# Designing a nanobody against ClpS

The target is the bacterial ATP-dependent Clp protease adapter protein ClpS: MPNHRLSSTDVRPAEVVDSGTDVAPDTDRPWIVLVWNDPINLMSYVTLVLQKLFGYSLEKATELMLDVHNKGRAVVSSGTREHAEFDVYRLHEHGLWATMQREDT

The starting binder is a nanobody (VHH): QVQLQESGGGLVQSGGSLRLSCAASRNLSGIISMGWYRQAPGNQRELVASINRRGFTLYVDSVKGRFTISRDIAENTVYLQMNSLNPEDTAVYYCKGVENVYFQFIDYWGKGTQVTVSS

Modelled complex:
Amino acid sequence: MPNHRLSSTDVRPAEVVDSGTDVAPDTDRPWIVLVWNDPINLMSYVTLVLQKLFGYSLEKATELMLDVHNKGRAVVSSGTREHAEFDVYRLHEHGLWATMQREDT
Amino acid sequence: QVQLQESGGGLVQSGGSLRLSCAASRNLSGIISMGWYRQAPGNQRELVASINRRGFTLYVDSVKGRFTISRDIAENTVYLQMNSLNPEDTAVYYCKGVENVYFQFIDYWGKGTQVTVSS
Repeated sequence: MPNHRLSSTDVRPAEVVDSGTDVAPDTDRPWIVLVWNDPINLMSYVTLVLQKLFGYSLEKATELMLDVHNKGRAVVSSGTREHAEFDVYRLHEHGLWATMQREDT
Repeated sequence: QVQLQESGGGLVQSGGSLRLSCAASRNLSGIISMGWYRQAPGNQRELVASINRRGFTLYVDSVKGRFTISRDIAENTVYLQMNSLNPEDTAVYYCKGVENVYFQFIDYWGKGTQVTVSS
């Protein structure tokens, strides 16, 4: 049986939720936070930052770091727009290249 | 260890400009990011702008296009140019630095500088 390659999460530019609403419509598609490959950062450094900021195990943080290293990017968190913004800010403060966008569905 | 000192705050009319400076007590090469935060009365301290050691900048939406963060490595100084100020920008502005020392992440905060925008 031939292996089918799972579709990649190739996310388009983030869609901004309409401003001025009292309730953000985040129930259908969460915001995802991406960390991008940046050669200035050591692999062990990226792993450490992911453990510190997200509480990941060494094994999970290593898996995500390897995705950044080998695939150019990894999804490191997801949630409401506000949570994703906070995560992007924290990653940036720790010298990582991070962005956010709506999840593909 | 690093000491951060803000300057350039004050009173300004709506639509005016200010330039904040944050001087570090030693070179910025050990600092992985520098940023500006602000706190208005009754609110949490919130990020305004940040620049990391790669030179990437990040701004919150409310200041994009009006504020510019920059740094001068030779002078160990980070700047926040604030244009088109409005009364909602009134806050104490804090400089923050993050240092990686042997995989220990240390936060440094300045004492803050008041910015007041009158209508």

The site on ClpS includes helical residues from Tyr45 to Lys52 and from Arg81 to His94, along with loop residues such as Asp38, Ile40 and Gly95 to Trp97. Numbering is sequential along each chain rather than by an antibody scheme.

All structures and binding effects described here are computed, not measured. Each candidate is made from, and compared with, the best design so far, called the template.

## Candidate 1

Mutating valine 98 to isoleucine and phenylalanine 105 to serine, both in the binder's CDR3 loop, gives a lower rank. Neither this candidate nor the starting design is placed reliably on ClpS, so contacts cannot explain the difference.

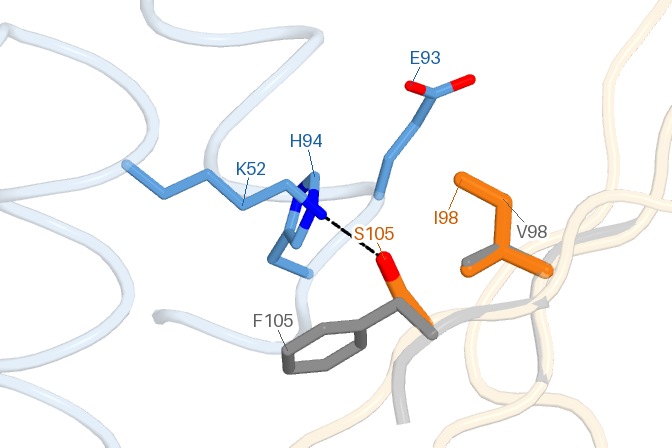
Valine 98 to isoleucine and phenylalanine 105 to serine near target Lys52, Glu93 and His94, with the old binder overlaid on the new pose (old side chains gray, new orange, target blue). Dashes in these pictures mark polar contacts in a single prediction; the text counts only contacts that most of the models share.

## Candidate 2

With isoleucine 51 to phenylalanine and phenylalanine 105 to tryptophan, the design ranks higher and becomes the template. A well-defined pose appears, in which binder Trp105 lies against target Tyr45, Leu48, Val49, Lys52 and His94 and hydrogen-bonds to Tyr45. Tryptophan offers a broad ring and a polar NH, which plausibly suit this partly nonpolar patch. Binder Phe51, in CDR2, only grazes target His92, but its contribution cannot be separated.

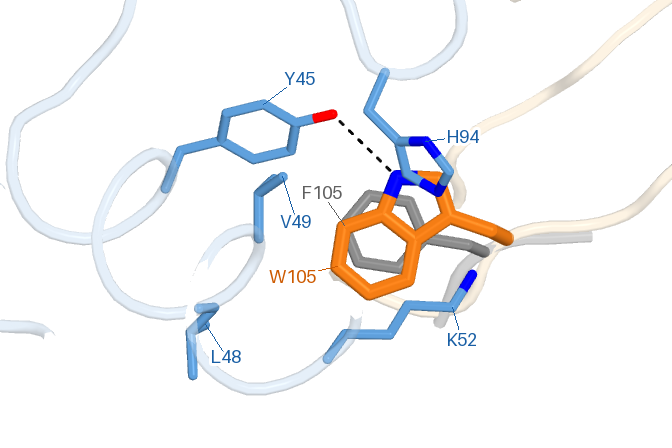
Phenylalanine 105 to tryptophan among target Tyr45, Leu48, Val49, Lys52 and His94.

## Candidate 3

Isoleucine 32 to leucine and phenylalanine 56 to arginine leave the rank about level, and the template stays. Each new side chain keeps its predecessor's partner: target His94 for position 32, in CDR1, and target Trp97 for position 56. Binder Asn52 loses a hydrogen bond to the backbone of target Leu96, with no evident net cost.

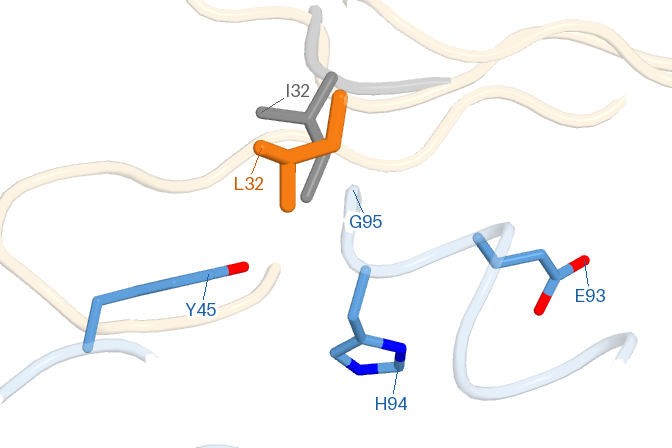
Isoleucine 32 to leucine near target Glu93 and His94, with the old binder overlaid on the new pose.

## Candidate 4

Combining phenylalanine 56 to arginine with phenylalanine 103 to glycine makes binding far less likely, by the model. No reliable pose remains. In the template, Phe103 rests on target Tyr45 and Leu48. Since Arg56 is tolerated in candidate 3, removal of the ring at 103 is the likelier cause in this background.

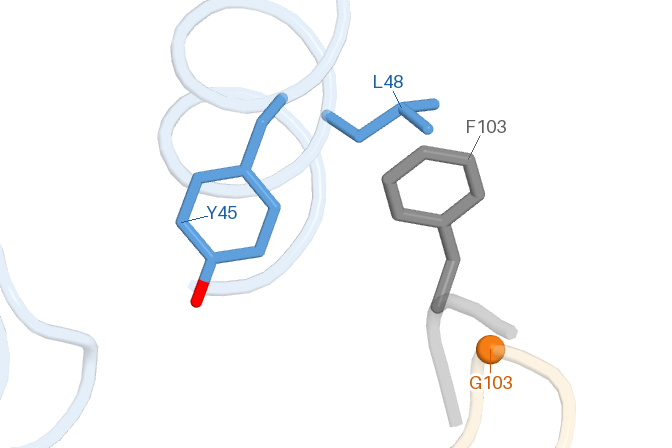
Phenylalanine 103 to glycine beside target Tyr45 and Leu48, with the candidate overlaid on the template's pose.

## Candidate 5

The candidate carrying arginine 54 to tyrosine and leucine 58 to glycine ranks far lower, and its placement is uncertain. It gives up binder Arg54's salt bridge to target Asp38, as well as the leucine side chain that lies against target Tyr89 and His92. Either loss could account for the fall.

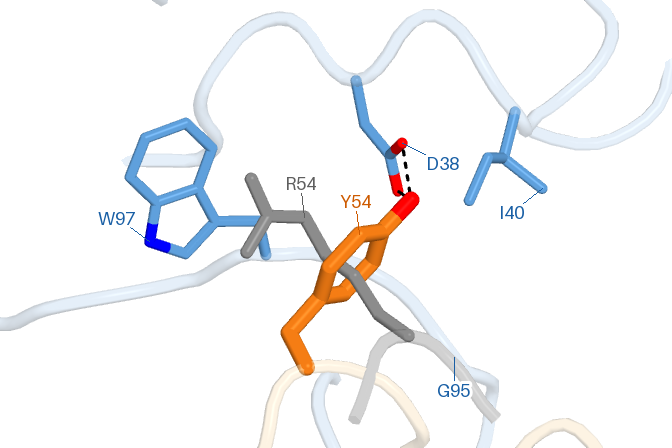
Arginine 54 to tyrosine near target Asp38, Ile40, Gly95 and Trp97.

## Candidate 6

Changing asparagine 52 to isoleucine and leucine 58 to valine sends the design far down the ranking, without a dependable pose. The template's Asn52 hydrogen-bonds to target His92 and to the backbone at His92 and Leu96. An isoleucine side chain cannot form such bonds, and the shorter valine may reach target Tyr89 less well.

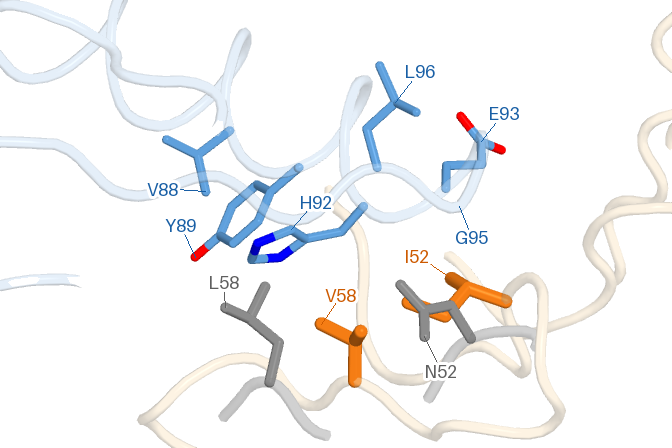
Asparagine 52 to isoleucine and leucine 58 to valine near target Tyr89, His92 and Leu96.

## Candidate 7

Arginine 54 to glycine together with phenylalanine 56 to arginine ranks far higher, and both mutations enter the template. The salt bridge to target Asp38 passes from binder position 54 to Arg56, which also lies against target Trp97. Binder Gly54 only brushes target Asp38 and Ile40. Elsewhere, binder Ser50 gains a backbone hydrogen bond to target His92, while binder Phe103 leaves target Tyr45.

Arginine suits an acid next to an aromatic ring, yet Arg56 brings no gain in candidate 3. One inference is that it pays off once Arg54 no longer competes for the same acid.

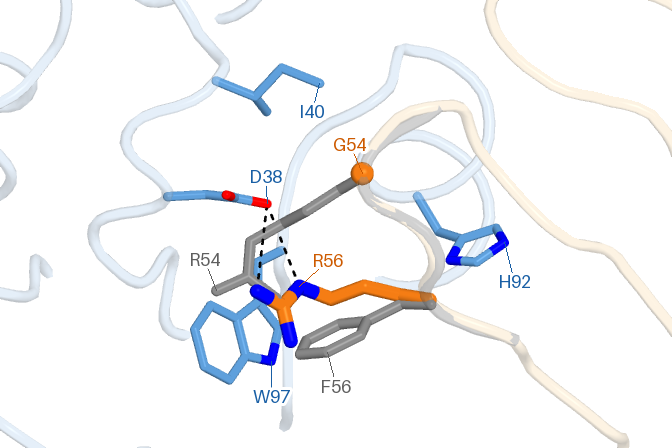
Arginine 54 to glycine and phenylalanine 56 to arginine near target Asp38 and Trp97, with the old binder overlaid on the new pose.

## Candidate 8

After asparagine 100 to leucine and phenylalanine 103 to glycine, the model judges the design more likely to bind, making it the new template. Binder Leu100 meets target Tyr45 as the asparagine does, perhaps offering the ring a better nonpolar partner. Binder Gly103 gives up the contact with target Leu48. The contrast with candidate 4 may arise because Phe103 already does less in this background, or because Leu100 compensates.

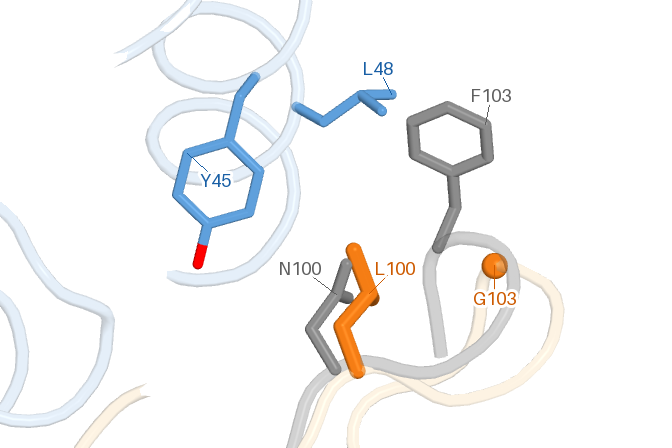
Asparagine 100 to leucine and phenylalanine 103 to glycine beside target Tyr45 and Leu48.

## Candidate 9

Serine 33 to asparagine, paired with leucine 58 to valine, ranks far lower. The binder no longer settles convincingly on the target. The template's Ser33 sits against target Glu93 and hydrogen-bonds to its backbone, a geometry that asparagine may not reproduce. Val58 also features in candidate 6, so it is equally suspect.

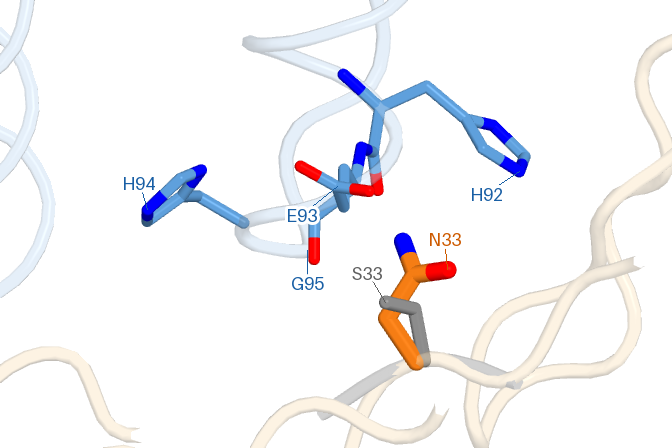
Serine 33 to asparagine near target Glu93 and His94, with the candidate overlaid on the template's pose.

## Candidate 10

Mutating threonine 57 to serine and tyrosine 59 to phenylalanine makes little difference to the rank, and neither is kept. Binder position 57 only skims target His92 in both designs, and position 59 has no lasting target contact. Conservative changes at such peripheral positions probably disturb little.

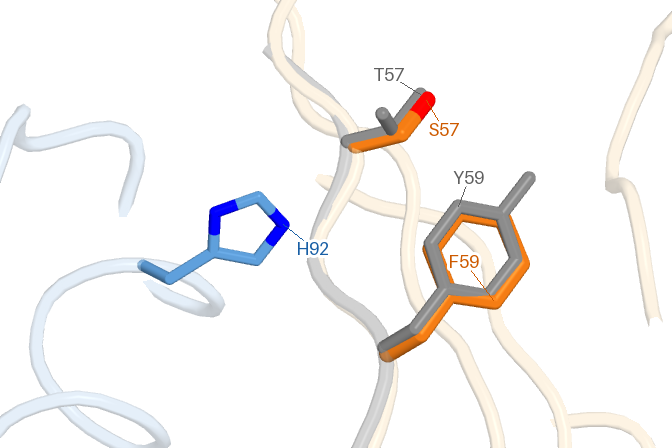
Threonine 57 to serine and tyrosine 59 to phenylalanine, shown with target His92.

## Candidate 11

With serine 33 to arginine and glycine 54 to aspartate, predicted binding becomes far less likely, and the pose is unresolved. Arginine might seem a match for target Glu93, but the serine it replaces bonds to that residue's backbone, which calls for a close fit. Binder Asp54 would also bring negative charge toward target Asp38. Both effects may contribute.

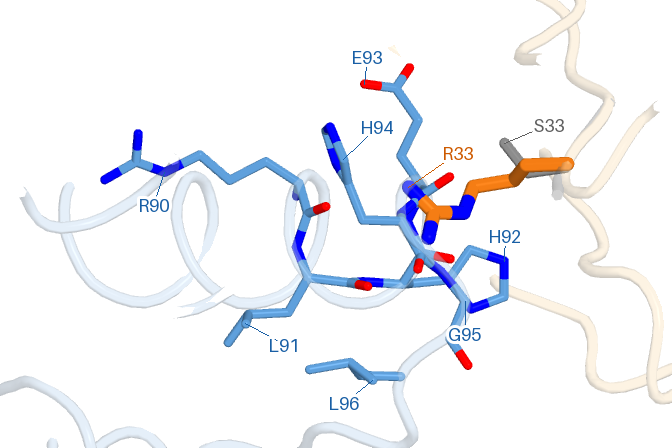
Serine 33 to arginine near target His92, Glu93 and His94, with the candidate overlaid on the template's pose.

## Candidate 12

The mutations serine 50 to arginine and phenylalanine 51 to isoleucine yield a far lower rank and no trustworthy pose. Binder Ser50 hydrogen-bonds to target His92 in the template, and a long arginine could crowd that contact. The return to Ile51 may carry its own cost.

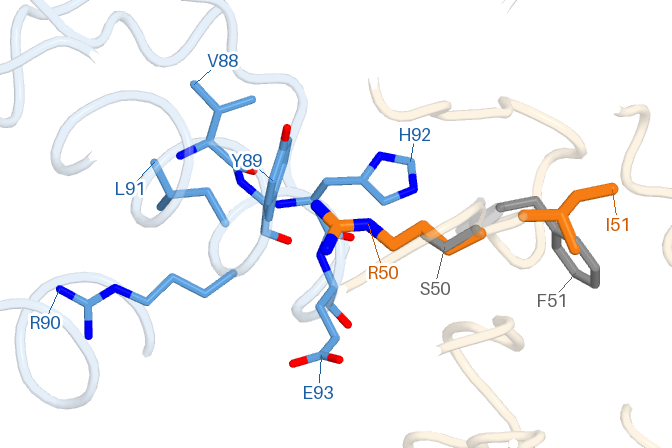
Serine 50 to arginine and phenylalanine 51 to isoleucine near target Tyr89, His92 and Glu93, overlaid on the template's pose.

## Candidate 13

Arginine 53 to histidine with arginine 56 to valine is far less likely to bind, by the model, which finds no clear placement. The template's Arg53 makes only glancing contact with target Ile40, Asn41 and Tyr45. Losing binder Arg56 therefore seems the larger problem, since valine cannot form its salt bridge to target Asp38.

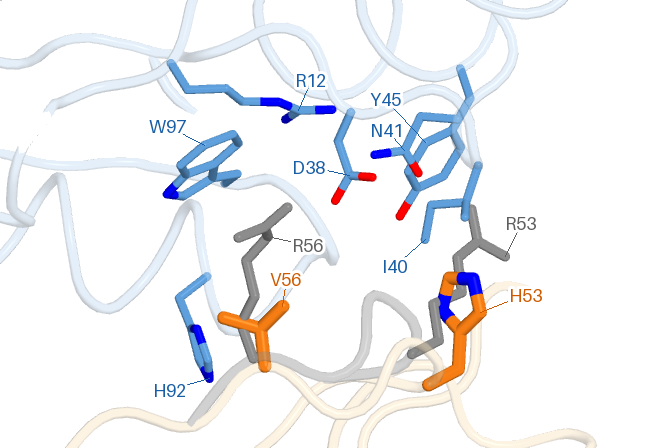
Arginine 53 to histidine and arginine 56 to valine near target Asp38, Ile40 and Trp97, overlaid on the template's pose.

## Candidate 14

Pairing phenylalanine 51 to isoleucine with glycine 54 to aspartate lowers the rank sharply. A pose survives, with binder Asp54 close to target Asp38, suggesting charge repulsion. Binder Ser50 loses its backbone hydrogen bond to target His92, and binder Asn52 loses its hold on target Gly95 and Leu96. Ile51 lies between those two binder residues and could share responsibility.

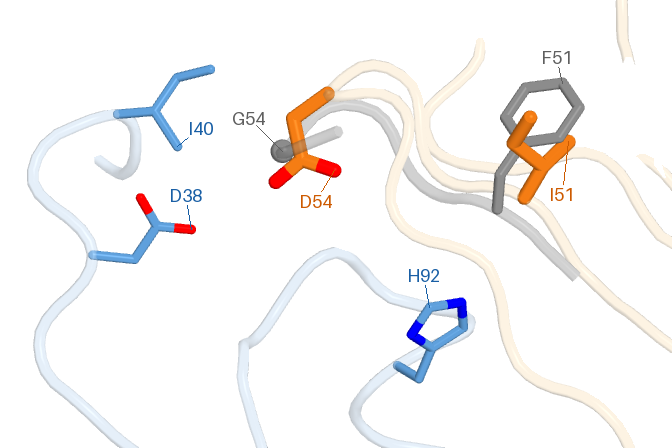
Phenylalanine 51 to isoleucine and glycine 54 to aspartate, shown with target Asp38, Ile40 and His92.

## Candidate 15

A design with serine 33 to tyrosine and arginine 56 to histidine ranks below the template. Binder Tyr33 fits against target His92 and Glu93 but lacks serine's hydrogen bond to the backbone. Binder His56 stays on target Trp97, with a hydrogen bond to target Asp38 replacing the salt bridge. The binder's framework also loses contacts with target Tyr89 and Arg81. Packing alone apparently does not make up for these losses.

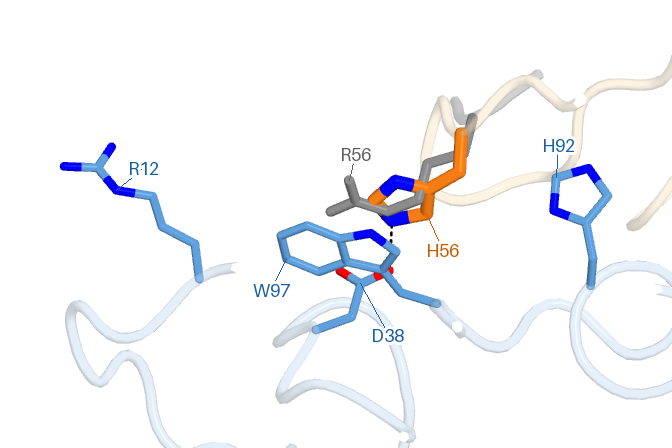
Arginine 56 to histidine near target Arg12, Asp38, His92 and Trp97.

## Candidate 16

Isoleucine 32 to valine and glycine 54 to leucine produce an essentially unchanged rank, so the template stands. Binder Val32 still meets target His94. Binder Leu54 nestles against target Asp38, Ile40 and Gly95 to Trp97, but binder Arg56 loses its salt bridge. The added packing and the lost charge pair may roughly cancel.

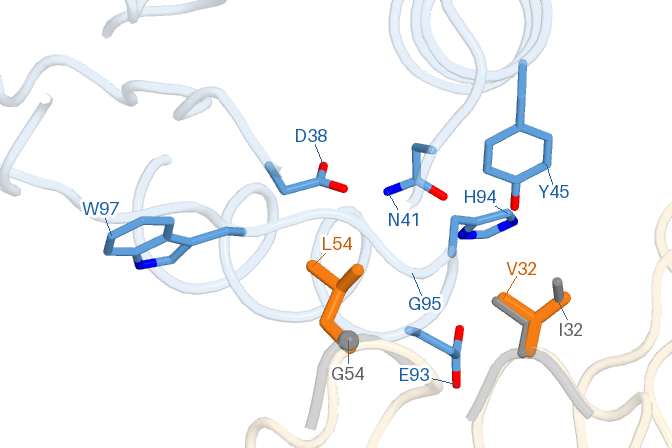
Isoleucine 32 to valine and glycine 54 to leucine near target Asp38, His94, Gly95 and Trp97.

## What ClpS wants from a binder

The best design overall is candidate 8: QVQLQESGGGLVQSGGSLRLSCAASRNLSGIISMGWYRQAPGNQRELVASFNRGGRTLYVDSVKGRFTISRDIAENTVYLQMNSLNPEDTAVYYCKGVELVYGQWIDYWGKGTQVTVSS

It carries Phe51, Gly54, Arg56, Leu100, Gly103 and Trp105, ranks far above the start, and has a confidently predicted interface.

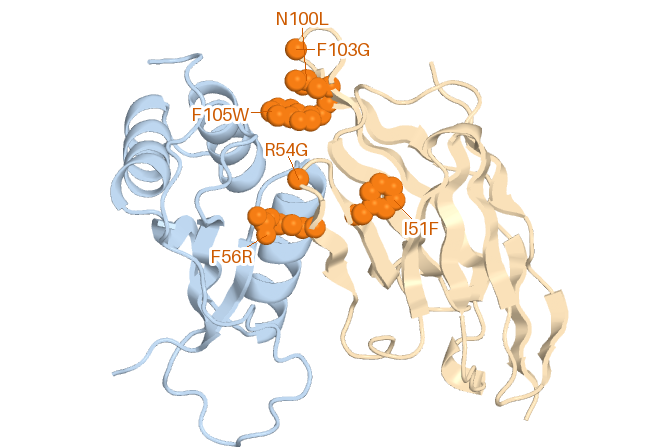
The final complex, with the target pale blue, the binder pale orange and side chains that differ from the start as orange spheres.

Because mutations come in pairs, preferences at single positions remain inferences. On the helical patch around target Tyr45, the predictions favor a large aromatic residue at binder position 105 and a nonpolar one at 100. At target Asp38 and Trp97, they favor binder Arg56 with glycine at 54, although leucine at 54 is tolerated.

Along target His92 to Leu96, they favor the binder's small hydrogen-bonding residues Ser33, Ser50 and Asn52, with Phe51 retained and Leu58 reaching target Tyr89. Unvaried binder residues complete the interface: Tyr37 and Lys96 bond to target Glu93, Leu47 and Val60 cover target Tyr89, and Asp61 pairs with target Arg81.

Binder positions 32, 57 and 59 accept conservative changes. The predictions argue against putting an acid at 54, shortening Leu58, removing the charge of Arg56, or replacing the small polar side chains at 33, 50 and 52.